# Mutating a nanobody against the UPF0102 protein DCY97_11810

The target is the UPF0102 protein DCY97_11810 from Bacteroidota.

Target sequence: MSEHNETGKIGEEVAREFLIKKGYRILDVNWRYNFKEIDIVAQQNNTMVFVEVKTRATLAFELPQEAVTLKKMRHLVYAADAYLTQKHLDLNSRFDIVTVLAAEPFRVLEHLEDAFRPNELL

Starting nanobody, numbered sequentially rather than by an antibody scheme: EVQLVESGGGLVQAGGSLRLSCAASGFTFSESLLGWYRQAPGKQRVVVASIDLEGGYLYPDSVKGRFTISRDNAKNTVYLQMNSLKPEDTAVYYCAKGADYRLKASHWGQGTQVTVSS

All structures and binding effects described here are computed predictions, and none has been measured.

## Round 1: Leu53→Asp

Q: The binder's Leu53, in CDR2, rests against target Phe18, Val108, Leu109 and Glu110, and shares a backbone hydrogen bond with Leu109. What happens with aspartate here?

A: The mutation is computed to be unfavorable, so the starting design remains the current lead. No reliable pose emerges, but a charge probably sits poorly in this largely hydrophobic patch.

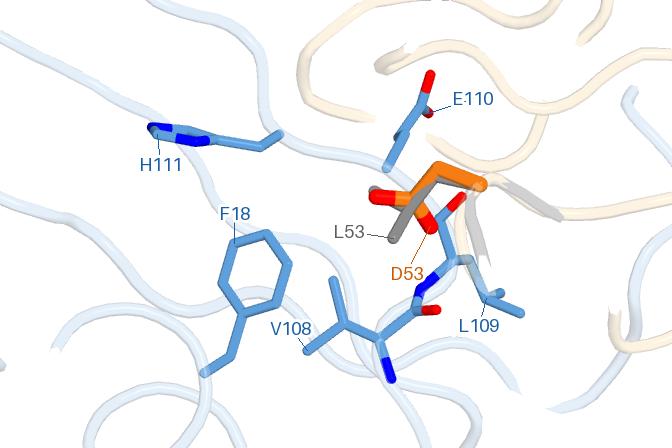
Leu53→Asp, overlaid on the earlier design's pose, with the old side chain gray, the new one orange, and target Phe18 and Val108 to His111 blue. Dashes in these pictures mark polar contacts in a single prediction; the description keeps to bonds found in a majority of the models.

## Round 2: Glu31→Ser

Q: In CDR1, Glu31 forms a salt bridge with target Lys22, touches His111 and pairs with its backbone, and lies near the like-charged Glu113. How does serine compare?

A: It is computed to be roughly neutral and is not kept. Ser31 retains both His111 contacts. Losing the attraction to Lys22 may cancel the relief from Glu113.

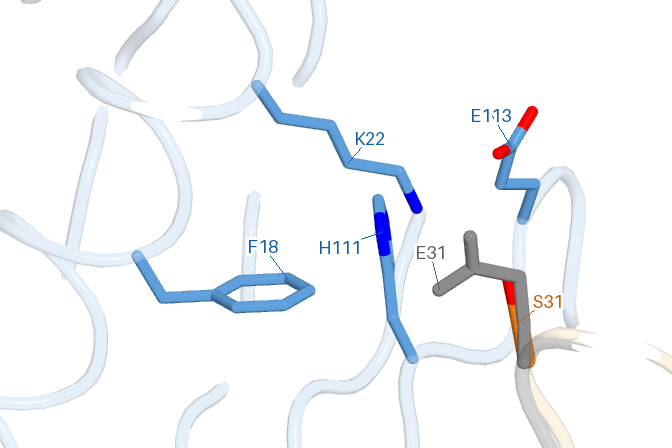
Glu31→Ser with target Phe18, Lys22, His111 and Glu113.

## Round 3: Leu58→Asn

Q: Leu58, in CDR2, leans on the target's loop residue Leu59. What does asparagine do in its place?

A: The computed effect is unfavorable, and leucine stays. The variant cannot be placed with confidence, though a small polar amide is plausibly a poorer partner for Leu59.

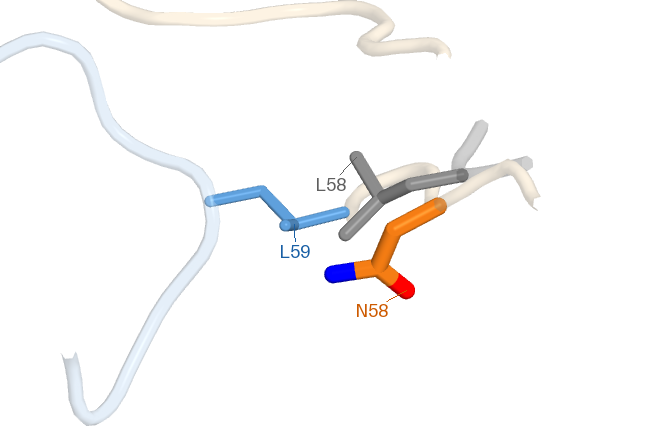
Leu58→Asn beside target Leu59.

## Round 4: Leu58→Glu

Q: What if the same Leu58, touching only target Leu59, becomes glutamate?

A: This is computed to be favorable, and the variant becomes the current lead. Glu58 lies against target Thr58 and Leu59 and hydrogen-bonds to the Leu59 backbone. Its longer side chain seems to preserve the packing while allowing a polar contact.

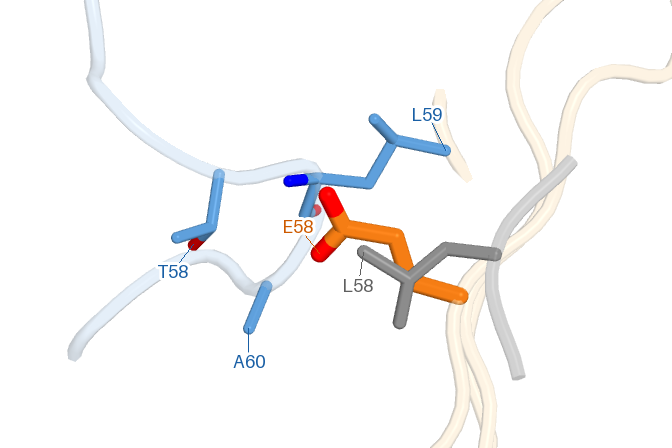
Leu58→Glu with target Thr58, Leu59 and Ala60.

## Round 5: Gly98→Val

Q: Gly98, in CDR3, only grazes target Phe61 and Glu110. How does valine fare there?

A: Valine is computed to be strongly unfavorable and is dropped. With no dependable pose, the cause is uncertain. The loop may need glycine's small size or the backbone angles it allows.

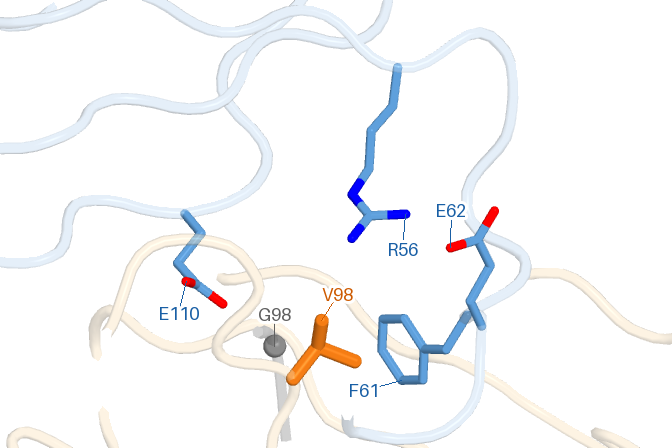
Gly98→Val with target Arg56, Phe61, Glu62 and Glu110.

## Round 6: Leu53→Asp

Q: With Glu58 now in the binder, Leu53 still contacts target Phe18, Val108, Leu109 and Glu110. What does aspartate do in this background?

A: Here the computed result is strongly unfavorable, and Leu53 stays. The pose is again uncertain. Burying a carboxylate strips away its water, and the target's nearby Glu110 may add repulsion.

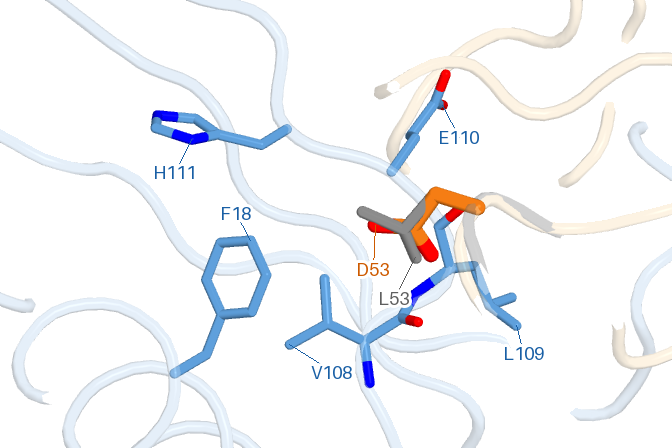
Leu53→Asp, overlaid on the earlier design's pose, with target Phe18 and Val108 to His111.

## Round 7: Glu58→Ser

Q: The binder's Glu58 touches target Thr58 and Leu59 and bonds to the latter's backbone. What follows from a switch to serine?

A: The switch is computed to be unfavorable, so glutamate is retained. No trustworthy pose is available. Serine, like asparagine, can form hydrogen bonds, which suggests that reach and packing matter here beyond polarity alone.

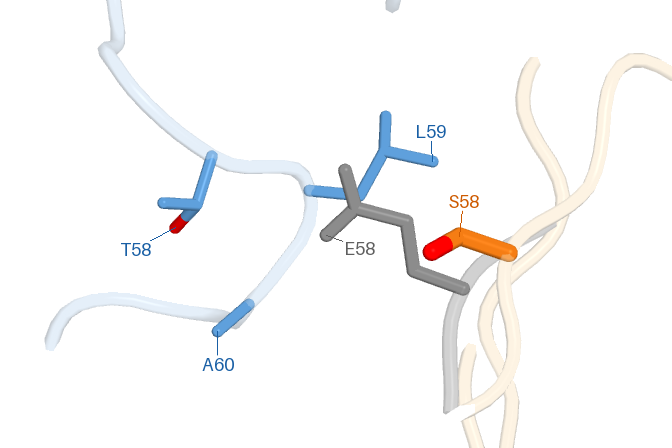
Glu58→Ser with target Thr58, Leu59 and Ala60.

## Round 8: Ala99→Tyr

Q: Ala99, in CDR3, makes only glancing contact with target Leu112. What is the effect of tyrosine?

A: Computed to be favorable, it joins the current lead. Tyr99 settles against target Pro64 and Ala67. Elsewhere, binder Tyr101 gains contact with Ala67 and a hydrogen bond to the target's Val68 backbone, while binder Ser50 bonds to the backbone of target Leu59. The ring probably fills unused space and helps seat CDR3.

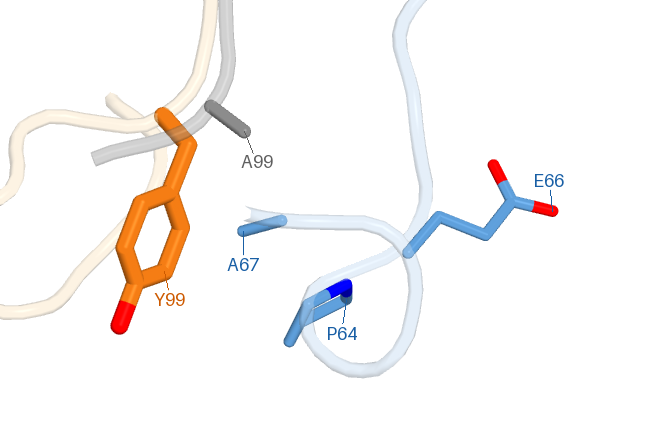
Ala99→Tyr with target Pro64, Glu66 and Ala67.

## Round 9: Asp52→Phe

Q: Asp52, in CDR2, forms a salt bridge with target Arg107 and touches Leu59 and Leu109. How does phenylalanine compare?

A: It is computed to be strongly unfavorable, and Asp52 stays. The modelling yields no firm pose, but phenylalanine cannot form the salt bridge and may be too bulky for this spot.

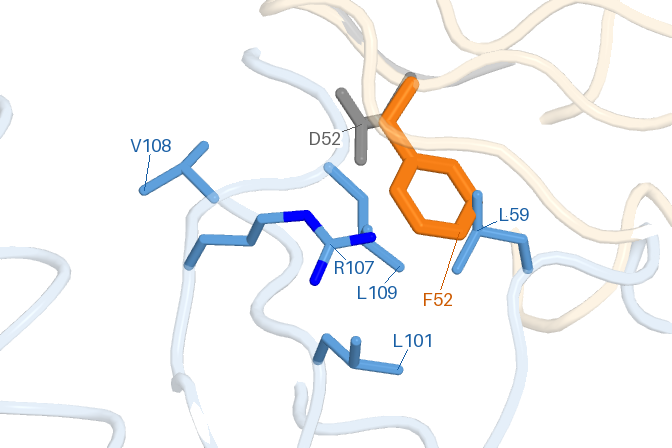
Asp52→Phe, overlaid on the earlier design's pose, with target Leu59, Leu101, Arg107, Val108 and Leu109.

## Round 10: Glu31→Asn

Q: The binder's Glu31 still sits near target Lys22 and Glu113, attracted to one and repelled by the other, with its backbone bonded to His111. What does asparagine change?

A: The computed effect is favorable, and Asn31 is carried forward. It hydrogen-bonds to both Lys22 and Glu113, keeps the backbone bond and rests against His111. Binder Tyr99 and Ser106 pick up contacts with target Glu62 and Phe61, respectively, while binder Leu33 loses a backbone hydrogen bond to target Glu110.

An amide both donates and accepts hydrogen bonds, so it can serve neighbors of opposite charge. That may be its advantage over serine, which removes the charge but engages neither.

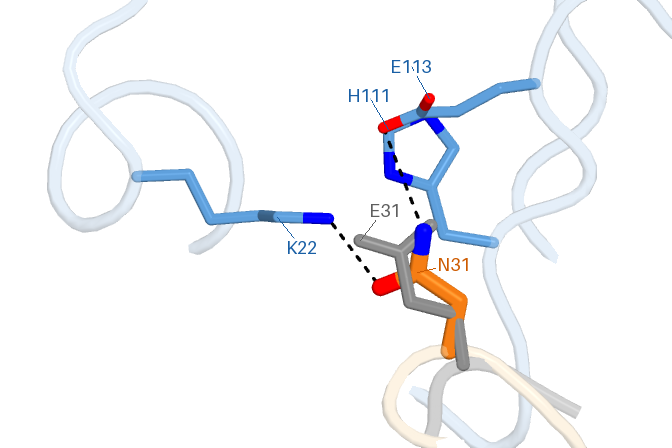
Glu31→Asn with target Lys22, His111 and Glu113.

## Round 11: Tyr99→Met

Q: The binder's Tyr99 now touches target Glu62, Pro64 and Ala67. What happens with methionine?

A: Methionine is computed to be unfavorable and is set aside. It merely brushes target Glu110 and Leu112, and binder Tyr101 loses its contacts with target Ala67 and Val68. A flexible chain apparently does not support this arrangement as the ring does.

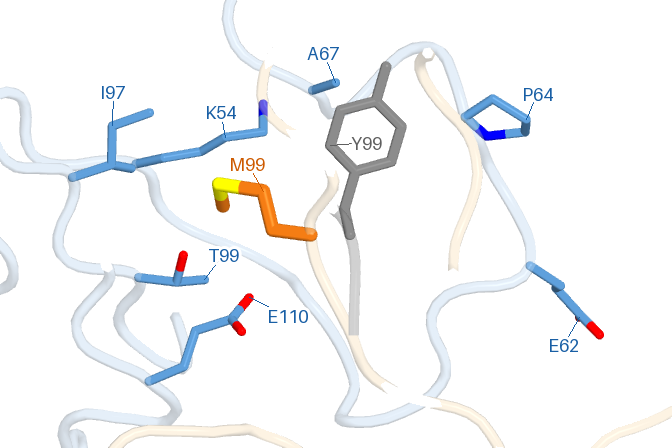
Tyr99→Met amid target residues including Glu62, Pro64, Ala67 and Glu110.

## Round 12: Gly56→Glu

Q: Gly56, in CDR2, lies just within reach of target Leu59 and Arg107. What does glutamate do here?

A: The mutation is computed to be strongly unfavorable, leaving the current lead unchanged. Glu56 touches Arg107 without forming a salt bridge. Binder Arg102 gains contact with target Arg117, but binder Tyr99 and Ser106 lose target Glu62 and Phe61. Glycine may permit a CDR2 turn that glutamate strains.

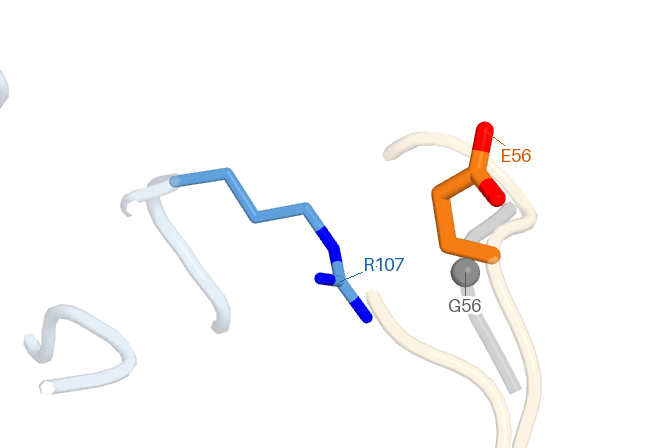
Gly56→Glu beside target Arg107.

## Round 13: Gly98→Arg

Q: The binder's Gly98 still has little contact with target Phe61 and Glu110. How does arginine fare?

A: Its computed effect is strongly unfavorable, so glycine remains. Arg98 forms salt bridges with target Glu66 and Glu110 but presses against the like-charged Arg56. Binder Tyr99 loses target Glu62 and Ala67, and binder Ser50 loses its bond to target Leu59. Taken with valine, this suggests that a side chain here disturbs the loop's fit, at a cost that new salt bridges do not repay.

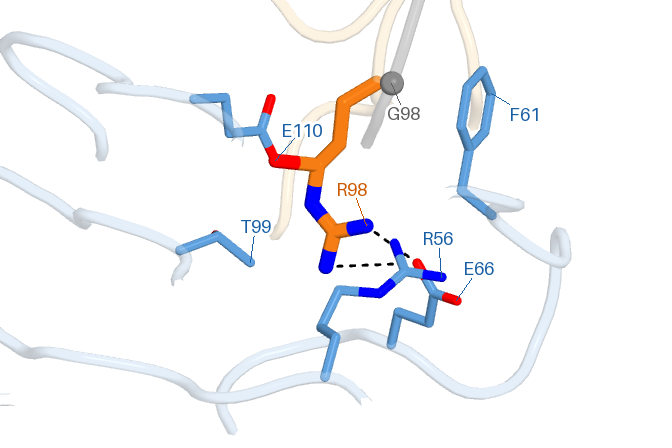
Gly98→Arg with target Arg56, Phe61, Glu66, Thr99 and Glu110.

## Round 14: Leu53→Phe

Q: The binder's Leu53 sits among target Phe18, Val108, Leu109 and Glu110. What if it becomes phenylalanine?

A: The ring is computed to be strongly unfavorable and is not adopted. No convincing pose results. Since both aspartate and phenylalanine fall short, the site appears to select for shape as well as hydrophobicity.

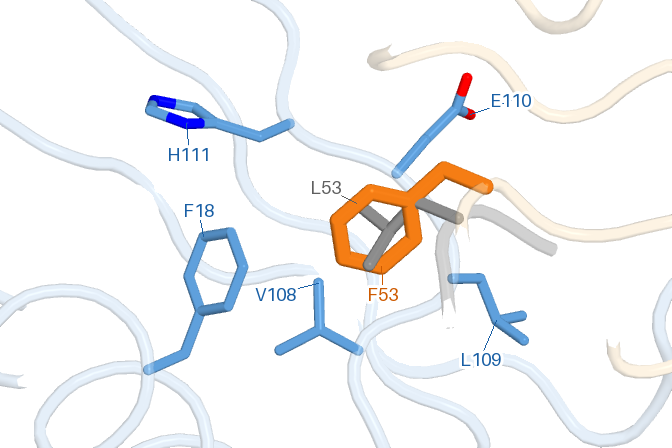
Leu53→Phe with target Phe18 and Val108 to His111.

## Round 15: Tyr57→Thr

Q: Tyr57, in CDR2, only skims target Leu59 and Arg107. What difference does threonine make?

A: The change is computed to be about neutral, and the current lead keeps tyrosine. Thr57 is just as peripheral, while binder Arg102 gains contact with target Arg117. The ring seems to contribute little to the interface.

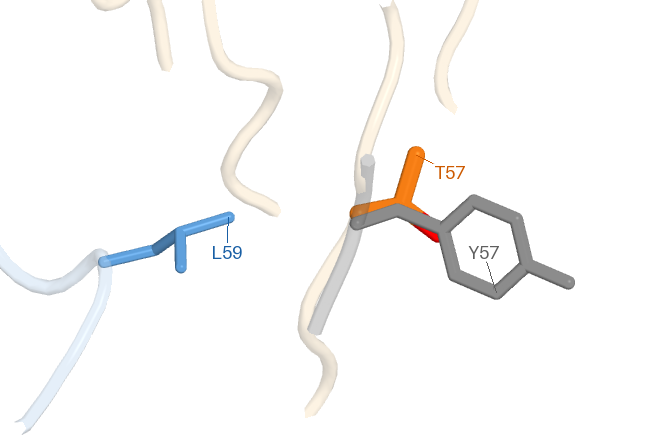
Tyr57→Thr beside target Leu59.

## Round 16: Tyr57→Arg

Q: And if the same Tyr57, at the fringe of target Leu59 and Arg107, becomes arginine?

A: Arginine is computed to be unfavorable and is discarded. It hardly meets the target either. Binder Arg102 again gains target Arg117, but binder Ser106 loses target Phe61. Positive charge near Arg107 could be unwelcome, although the contacts give no clear explanation.

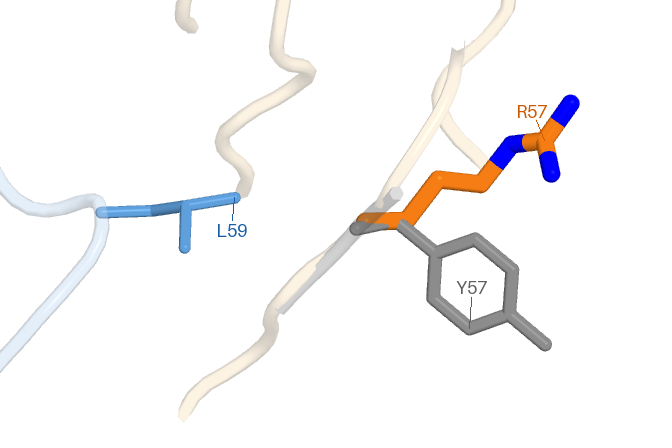
Tyr57→Arg beside target Leu59.

## Round 17: Ser106→Tyr

Q: Ser106, in CDR3, lies against target Phe61. What does tyrosine do in its place?

A: Tyrosine is computed to be favorable and enters the current lead. It keeps the Phe61 contact and hydrogen-bonds to the backbone of target Glu62. Binder Val47, Arg102 and Trp108 gain contacts with target Ala60, Arg117 and Phe61, respectively. In exchange, binder Ser50 loses its bond to target Leu59, and binder Tyr99 its contact with Glu62. The larger residue likely helps enclose Phe61 while reaching the adjacent backbone.

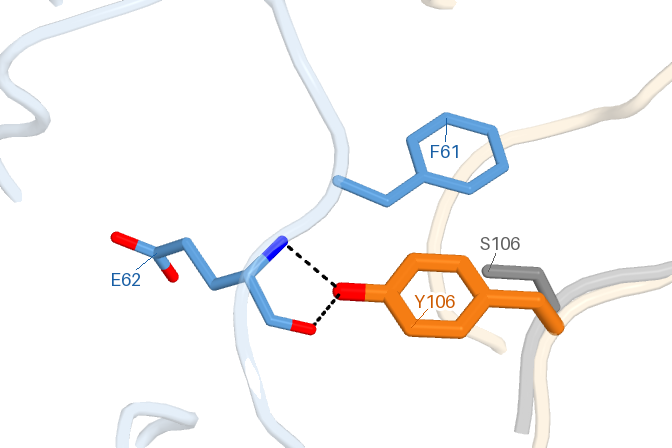
Ser106→Tyr with target Phe61 and Glu62.

## The resulting design: Glu31→Asn/Leu58→Glu/Ala99→Tyr/Ser106→Tyr

The best design of the series carries these four mutations. Together they are computed to be strongly favorable relative to the start, and the interface is predicted with confidence.

Final sequence: EVQLVESGGGLVQAGGSLRLSCAASGFTFSNSLLGWYRQAPGKQRVVVASIDLEGGYEYPDSVKGRFTISRDNAKNTVYLQMNSLKPEDTAVYYCAKGYDYRLKAYHWGQGTQVTVSS

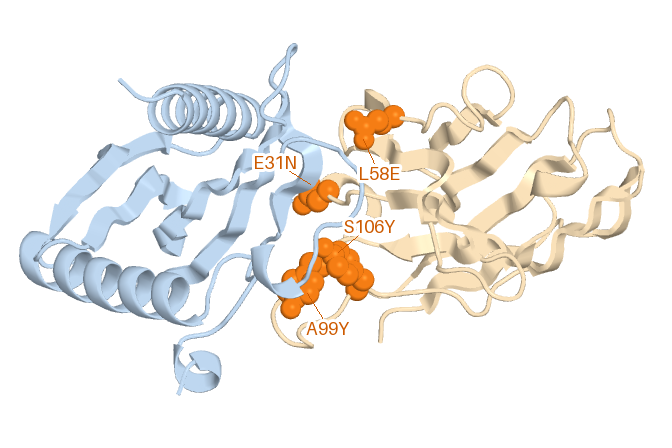
The whole final complex, with the target pale blue, the binder pale orange and the side chains that differ from the start as orange spheres.

## What this target wants from a binder

Along the target's strand from Arg107 to His111, the predictions favor aspartate at binder position 52, paired with Arg107, and leucine at 53, fitted against the strand and the helix residue Phe18. At binder position 31 they favor a neutral amide that bridges target Lys22 and Glu113.

Across target Thr58 to Val68, they favor side chains large enough to pack, often with a hydrogen bond to exposed backbone: glutamate at binder position 58 and tyrosines at 99 and 106. In the model, binder Tyr37, Ala96 and Trp108 also surround target Phe61, binder Tyr101 covers a hydrophobic patch, and binder Arg102 pairs with target Asp114 and Glu120, though no round tests those positions.

The predictions argue against aspartate or phenylalanine at binder position 53, phenylalanine at 52, short polar residues at 58, methionine at 99 and arginine at 57. They also favor leaving the binder's Gly56 and Gly98 alone: both scarcely contact the target, yet every replacement tried carries a large computed penalty.